# Designing a nanobody against an ArsR family regulator

The target is an ArsR family transcriptional regulator from the PVC group: MLKYDRNCCKREAEVFKALGHPTRLWIVQQLADGEHCVCEFVEAVGADFSTISKHLSVLKQAGVIEDDKRGKSVYYRLACPCVLAMLDCVSKR

The starting nanobody, numbered sequentially along its chain: QVQLVESGGGLVQAGGSLRLSCAASGFTYDVIIVWWYRQAPGKEREWVAAISMRRGYTWYADSVKGRFTISRDNAKNTVYLQMNSLKPEDTAVYYCNVYERLRGGRIQSYWGQGTQVTVSA

Here is the predicted structure of the unmutated complex.
């Protein structure tokens, strides 16, 4: 008999929700070579700072990325490169 | 033609060390990140360590942190996995997985054929 656990998979679902946006998926792929600052994403995407900062916050709250404050700048990096494996799998279908 | 050649596997006693190598060639675009994965009999393949090729930033799975060290030699387009303090639970086929960044920022990966590591009690 199937038993439903309402608390099952909440952490995993938050990760998938955070990845469920094309800009955030693109951001994650850029972090494959290491770290980047907000300004690099703003320039490349062509969106305003607050829009990019919100995307980064969503990814950070889900534990997908981490920040690293260095003086005046904030750099972001992948918390775990495992998200890249997931994207690779979906891309190869 | 993309080619990945793993080497360095073998049999070692618990507490011992091995160094794996992954030599990559034939890529059209930049290789950006290289992973080591492993798969033990009856288990799912799991990631072990990764290194970004340009900046040398590293990631480790919790199960190997402090025991394994990933490094790169960009001149040889080769990545190494130094495995110290080996345990029987490290027994697996170890695979190199290389990521290439395509035009537009999308990534694509390639797998090696694997090298066997066996750690006896």
């Amino acid at each position: 008999m199937l038993k439903y656990d309402r608390n099952c998979c909440k952490r995993e679902a938050e990760v998938f929700k955070a990845l469920g946006h094309p800009t955030r998926l693109w951001i994650v792929q850029q972090l494959a070579d290491g770290e980047h600052c907000v300004c690099e994403f703003v320039e490349a995407v062509g969106a305003d700072f607050s829009t990019i900062s919100k995307h980064l916050s969503v990814l950070k709250q889900a534990g997908v990325i981490e920040d690293d404050k260095r003086g005046k700048s904030v750099y972001y990096r992948l918390a775990c490169p495992c998200v890249l494996a997931m994207l690779d799998c979906v891309s190869k279908r | 033609q993309v080619q990945l050649v793993e080497s360095g596997g073998g049999l070692v006693q618990a507490g011992g060390s091995l160094r794996l190598s992954c030599a990559a060639s034939g890529f059209t675009y930049d290789v950006i990140i290289v992973w080591w994965y492993r798969q033990a009999p009856g288990k799912e393949r799991e990631w072990v360590a990764a290194i970004s090729m340009r900046r040398g930033y590293t990631w480790y799975a919790d199960s190997v942190k402090g025991r394994f060290t990933i490094s790169r030699d960009n001149a040889k387009n080769t990545v190494y996995l130094q495995m110290n303090s080996l345990k029987p639970e490290d027994t697996a086929v170890y695979y190199c997985n290389v990521y290439e960044r395509l035009r537009g920022g999308r990534i694509q990966s390639y797998w090696g054929q694997g090298t066997q590591v066996t750690v006896s009690a």

All structures and outcomes here are computed predictions, not laboratory measurements.

## The CDR2 and CDR3 contacts

Binder Tyr57 rests against target Arg77, and binder Ser109 hydrogen-bonds to target Asp88 and Lys92. What do Tyr57Phe and Ser109Ala do to binding?

Little, by prediction, so the starting design remains the baseline. Phe57 touches target Gly34, Glu35 and Arg77. Ala109 keeps its backbone bonds to both partners, which may make the serine hydroxyl dispensable.

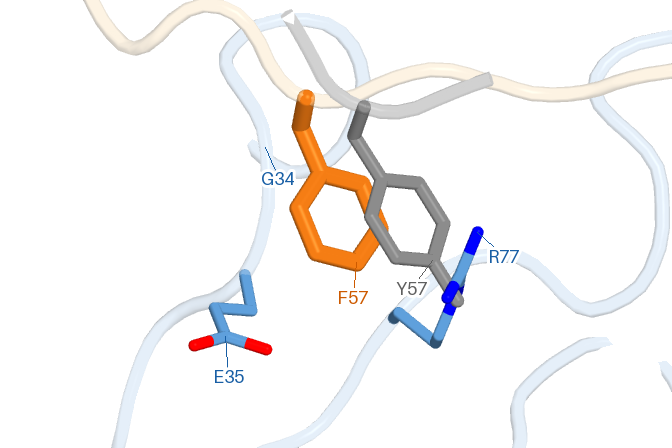
Tyr57Phe beside target Gly34, Glu35 and Arg77, with the old side chain gray, the new one orange and target residues blue. Here and below, any dashes link polar atoms that lie close in one sampled model; the text goes by what most predictions agree on, which may be fewer bonds.

The backbone of binder Gly105 hydrogen-bonds to target Gln30. If we introduce Gly105Asp, should we expect improvement?

No, expect no meaningful difference. Asp105 only grazes the target, and its backbone bond and two nearby ones disappear, suggesting that these bonds are not essential.

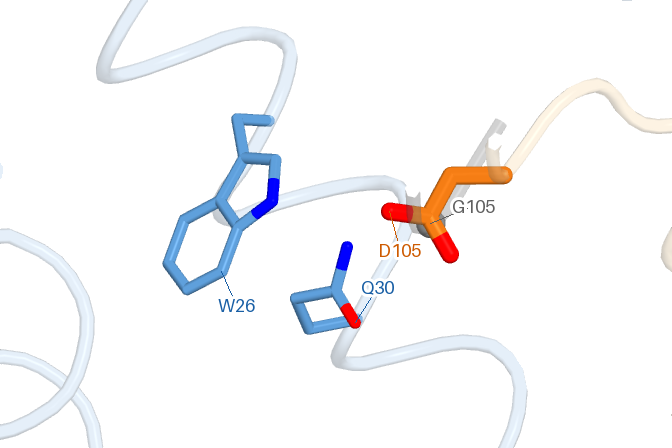
Gly105Asp near target Trp26 and Gln30.

Does Ser109Asp, replacing the serine bonded to target Asp88 and Lys92, reduce the binder's hold?

Yes, the predicted hold is reduced, and the binder cannot be placed reliably. A likely cause is repulsion between the new carboxylate and target Asp88.

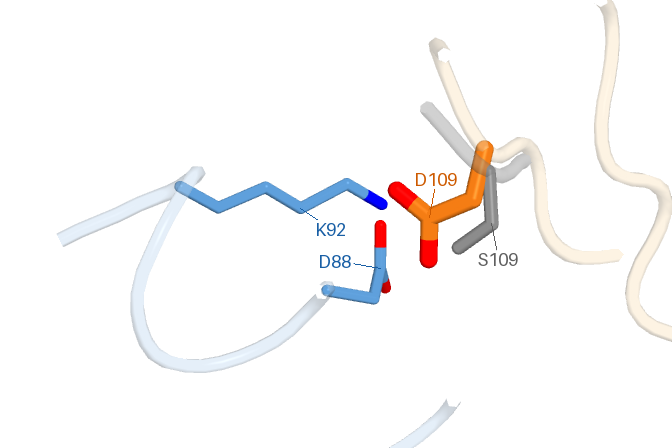
Ser109Asp overlaid on the baseline pose, with target Asp88 and Lys92.

Binder Ser52 touches target Asp33, while binder Ser109 bonds to target Asp88 and Lys92. Could Ser52Lys with Ser109Pro give a tighter hold?

No, a looser one is predicted, with an uncertain pose. Proline cannot donate a backbone hydrogen bond, and lysine may crowd the target loop, so either change could be responsible.

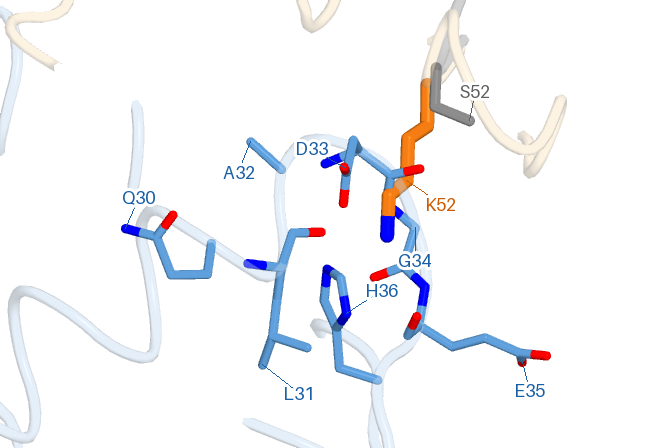
Ser52Lys overlaid on the baseline pose, beside target residues Gln30 through His36.

## The CDR1 and CDR2 face

Binder Ile32 touches target Ala32, and binder Trp59 lies against target Pro81 while bonding to the backbone of target Leu78. How do Ile32His and Trp59Ile affect binding?

They are predicted to impair it, leaving no dependable pose. Isoleucine lacks tryptophan's broad ring and hydrogen-bond donor, a plausible cost, though the histidine may also contribute.

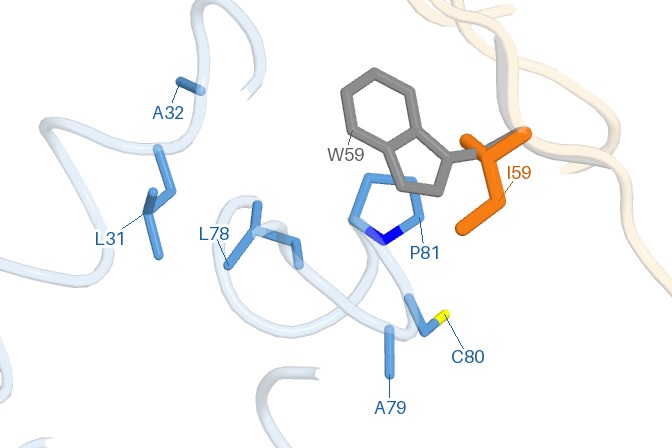
Trp59Ile with target Leu31, Ala32 and Leu78 through Pro81.

Binder Trp35 contacts target Pro81 and Cys82, and binder Gly104 grazes target Trp26. Should we expect a gain from Trp35Glu with Gly104Met?

No, expect much the same binding. Glu35 hardly reaches target Pro81, and Met104 finds no lasting partner. CDR3 loses bonds to target Gln29 and Gln30, but new contacts with target Ala32 and Asp33 may compensate.

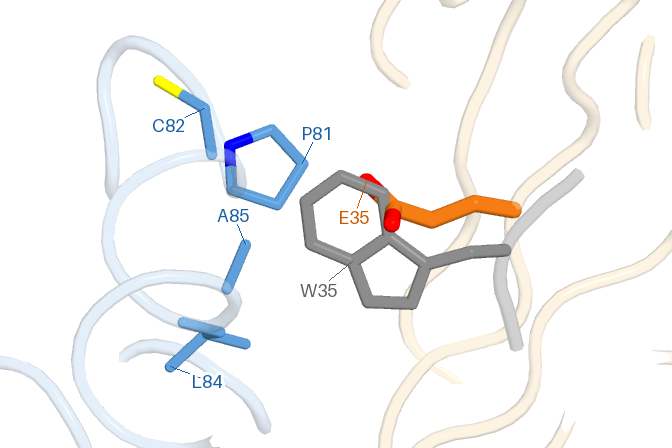
Trp35Glu with target Pro81, Cys82, Leu84 and Ala85.

Binder Arg55 only brushes target Asp33, Gly34 and Glu35. Does Arg55Gly weaken the hold?

No, the modelled hold is about the same. Gly55 just skims target Asp33, and the arginine probably contributes too little in this baseline to be missed.

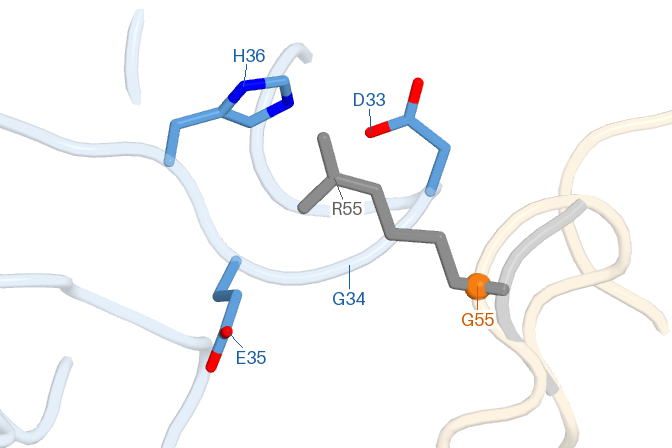
Arg55Gly beside target Asp33, Gly34, Glu35 and His36.

Binder Ala50 touches target Pro81, while binder Tyr110 has no stable target contact. Could Ala50Ile with Tyr110Gln tighten the hold?

No, the predicted hold stays similar. Ile50 meets the same proline and Gln110 remains unengaged, so the extra bulk at 50 seems to add little, despite small contact gains elsewhere.

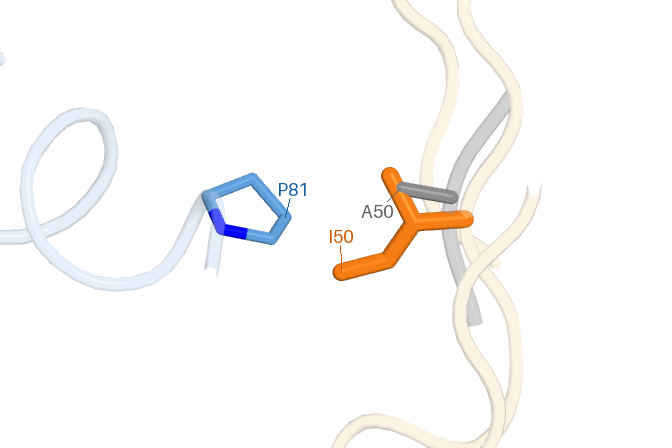
Ala50Ile beside target Pro81.

Binder Ser52 sits against target Asp33, and binder Trp59 engages target Leu78 and Pro81. What do Ser52His and Trp59Val mean for binding?

Predicted binding suffers, and the pose becomes uncertain. Histidine may be too bulky for the serine's place, or valine too small for the tryptophan's. This trial cannot separate them.

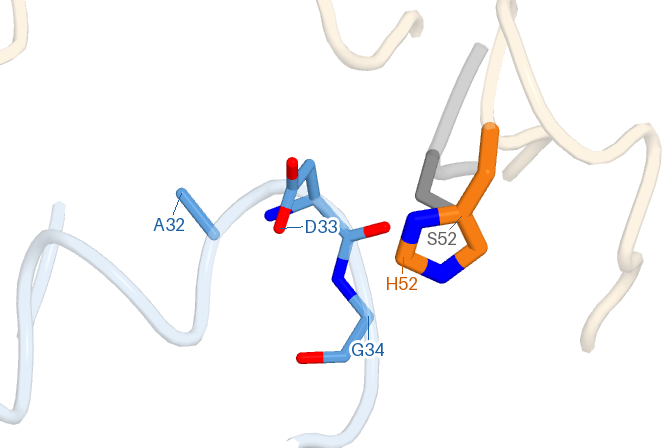
Ser52His beside target Ala32, Asp33 and Gly34.

Binder Ile33 touches target Leu84, and binder Tyr110 lacks a steady partner. If we introduce Ile33Asn and Tyr110Phe, should the binder improve?

No, expect no real difference. Asn33 gives up the leucine contact for a hydrogen bond to the backbone of target Ala32, perhaps an even trade. Phe110 makes no lasting contact.

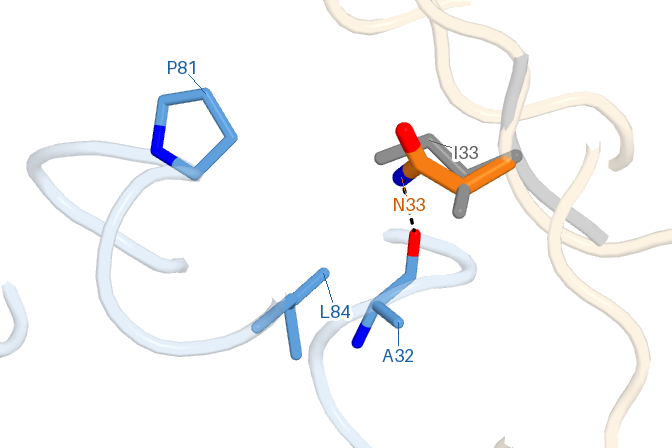
Ile33Asn with target Ala32, Pro81 and Leu84.

## CDR3 and the target helices

Does Ser109Glu, again replacing the serine that bonds to target Asp88 and Lys92, loosen the hold?

Yes, the computed hold is weaker, with no reliable pose. Both acids fare poorly where alanine is tolerated, which points to repulsion from target Asp88, possibly with crowding.

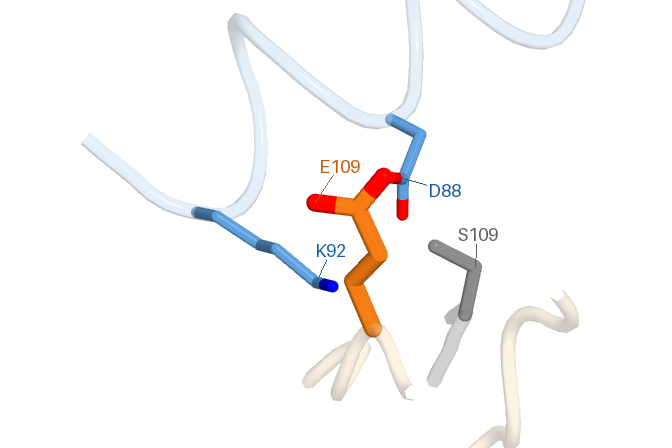
Ser109Glu overlaid on the baseline pose, with target Asp88 and Lys92.

Binder Trp59 engages target Leu78 and Pro81, and binder Tyr99 lies against target Leu84 and Asp88. Could Trp59Leu with Tyr99Phe give a tighter hold?

No, a looser hold is expected, and the binder's placement is unclear. Every aliphatic replacement of Trp59 has accompanied a decline, suggesting that its ring matters, although each comes with a second change.

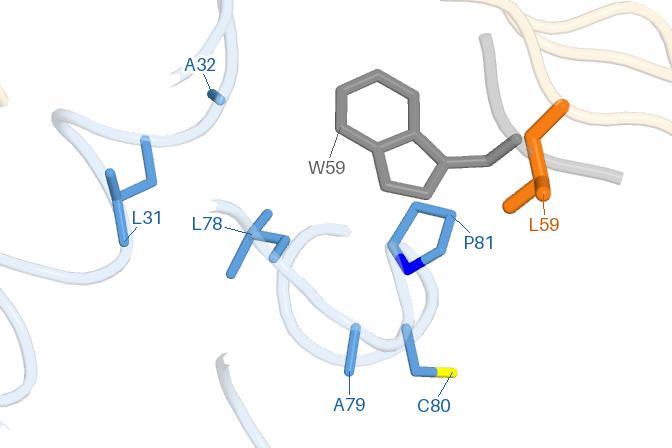
Trp59Leu with target Leu31, Ala32 and Leu78 through Pro81.

Binder Arg106 hydrogen-bonds to target Ser91. What does Arg106Asn do to binding?

It has little predicted effect. Asn106 merely brushes target Arg93, and neighboring bonds to target Gln29 and Gln30 vanish. A new bond from binder Ser52 to the backbone of target Asp33 may offset this.

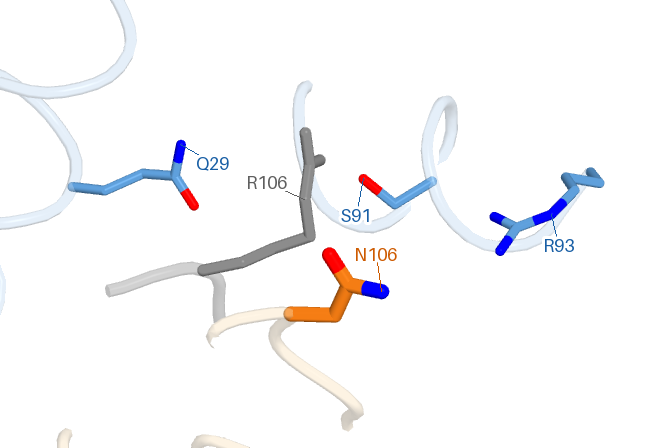
Arg106Asn with target Gln29, Ser91 and Arg93.

Binder Ile107 touches target Gln29 and Leu84, and its backbone bonds to that glutamine. If we introduce Ile107Leu, should we expect improvement?

Yes, improvement is expected, and this becomes the baseline. Leu107 keeps the same contacts, while binder Ile33 gains one with target Ala32. Leucine's different branching may fit better between the helices, though the contacts alone do not settle why.

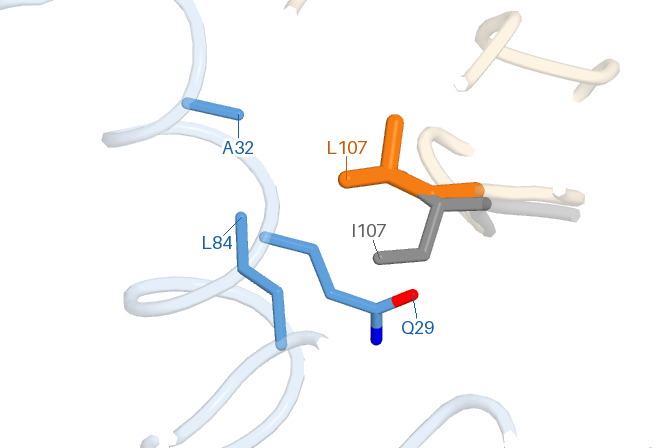
Ile107Leu with target Gln29, Ala32 and Leu84.

## Around target Ala32 and the adjoining loop

Binder Ile32 touches target Ala32, and binder Ile33 now touches target Ala32 and Leu84. Do Ile32Val and Ile33Gln reduce the hold?

No, the predicted hold becomes firmer, and both join Leu107 in the baseline. Val32 reaches target Ala32 and Asp33. Gln33 bonds to the backbone of target Ala32, as asparagine does, but also keeps the contact with target Leu84, plausibly through its extra length. Binder Arg54 gains a backbone bond to target Asp33, while binder Trp47 and Ala50 lose contact around target Pro81. Neither change can take sole credit.

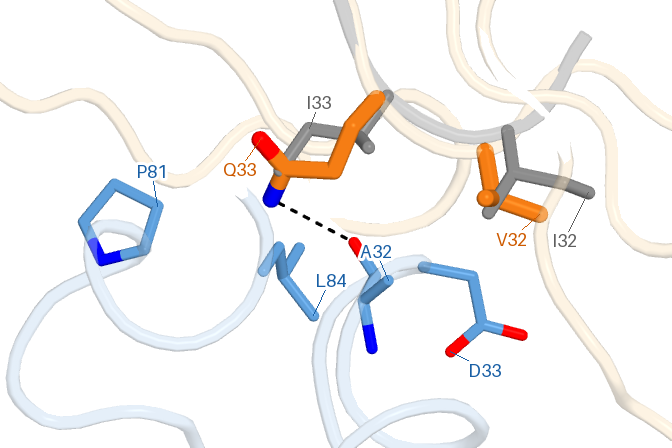
Ile33Gln and Ile32Val with target Ala32, Asp33, Pro81 and Leu84.

Binder Val31 has no steady target contact. Binder Arg55 now shares a backbone bond with target Asp33, touches target Gly34 and forms a salt bridge with target Glu35, close to target Arg70. Could Val31Ile with Arg55Gly tighten the hold?

Yes, a tighter hold is predicted, and both enter the baseline. Gly55 keeps the backbone bond, and binder Arg54 gains contact with target Gly34 and a hydrogen bond to target His36. Removing a positive charge near target Arg70 may outweigh the lost salt bridge. That repulsion is not seen in the starting design, where Arg55Gly alone is neutral. Ile31 has no steady partner either, but could help indirectly.

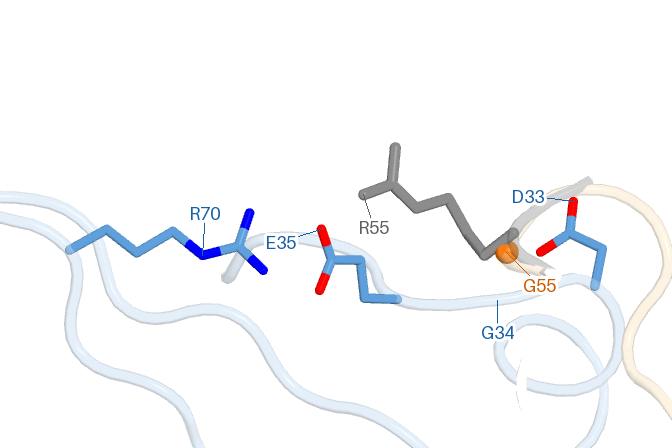
Arg55Gly with target Asp33, Gly34, Glu35 and Arg70.

Binder Tyr57 now touches target Gly34 and Arg77 and bonds to target Glu35, while the backbone of binder Gly104 bonds to target Trp26. How do Tyr57Thr and Gly104Asp affect binding?

They are predicted to impair it severely, and neither is kept. Thr57 has no lasting target contact, probably because it is too short, and Asp104 loses the bond to target Trp26. Either loss, or both, could explain the drop.

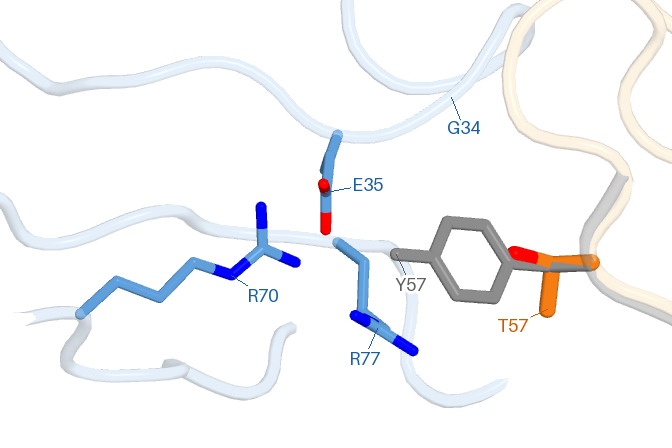
Tyr57Thr with target Gly34, Glu35, Arg70 and Arg77.

## The whole interface

The best design carries Val31Ile, Ile32Val, Ile33Gln, Arg55Gly and Ile107Leu. It is predicted to be far better than the start, and its interface is modelled with confidence.

Its sequence is: QVQLVESGGGLVQAGGSLRLSCAASGFTYDIVQVWWYRQAPGKEREWVAAISMRGGYTWYADSVKGRFTISRDNAKNTVYLQMNSLKPEDTAVYYCNVYERLRGGRLQSYWGQGTQVTVSA

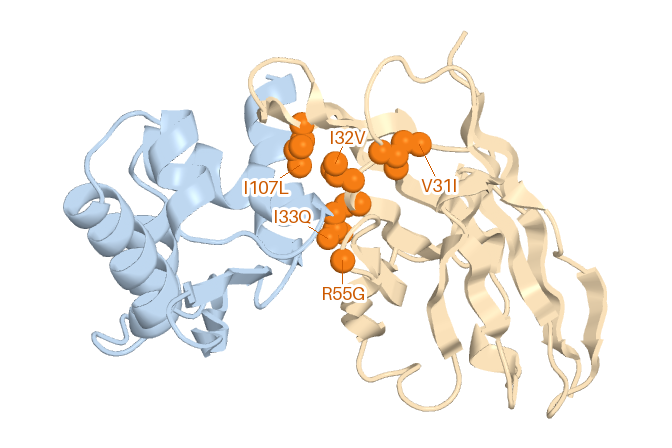
The final complex, with the target pale blue, the binder pale orange and side chains that differ from the start as orange spheres.

What does this target want from a binder?

Along target Ala32 to His36, the predictions favor a close fit with hydrogen bonds to the backbone. On the binder, that means valine at 32 paired with glutamine at 33, a small residue such as serine at 52, and glycine at 55 paired with isoleucine at 31. Binder Arg54 and Arg101 supply salt bridges to target Asp33, though neither is tested by substitution.

The predictions also favor keeping the binder's aromatic rings at 57, against target Gly34 and Arg77, and at 59, against target Leu78 and Pro81. Target Leu84 is covered by binder Gln33, Tyr99 and position 107, where leucine is preferred to isoleucine. Binder position 109 suits a small, neutral residue such as serine or alanine beside target Asp88 and Lys92.

The clearest thing to avoid is an acid at binder position 109. Paired changes argue, less certainly, against proline there, bulky residues at 52, aliphatic residues at 59, and threonine at 57 together with aspartate at 104.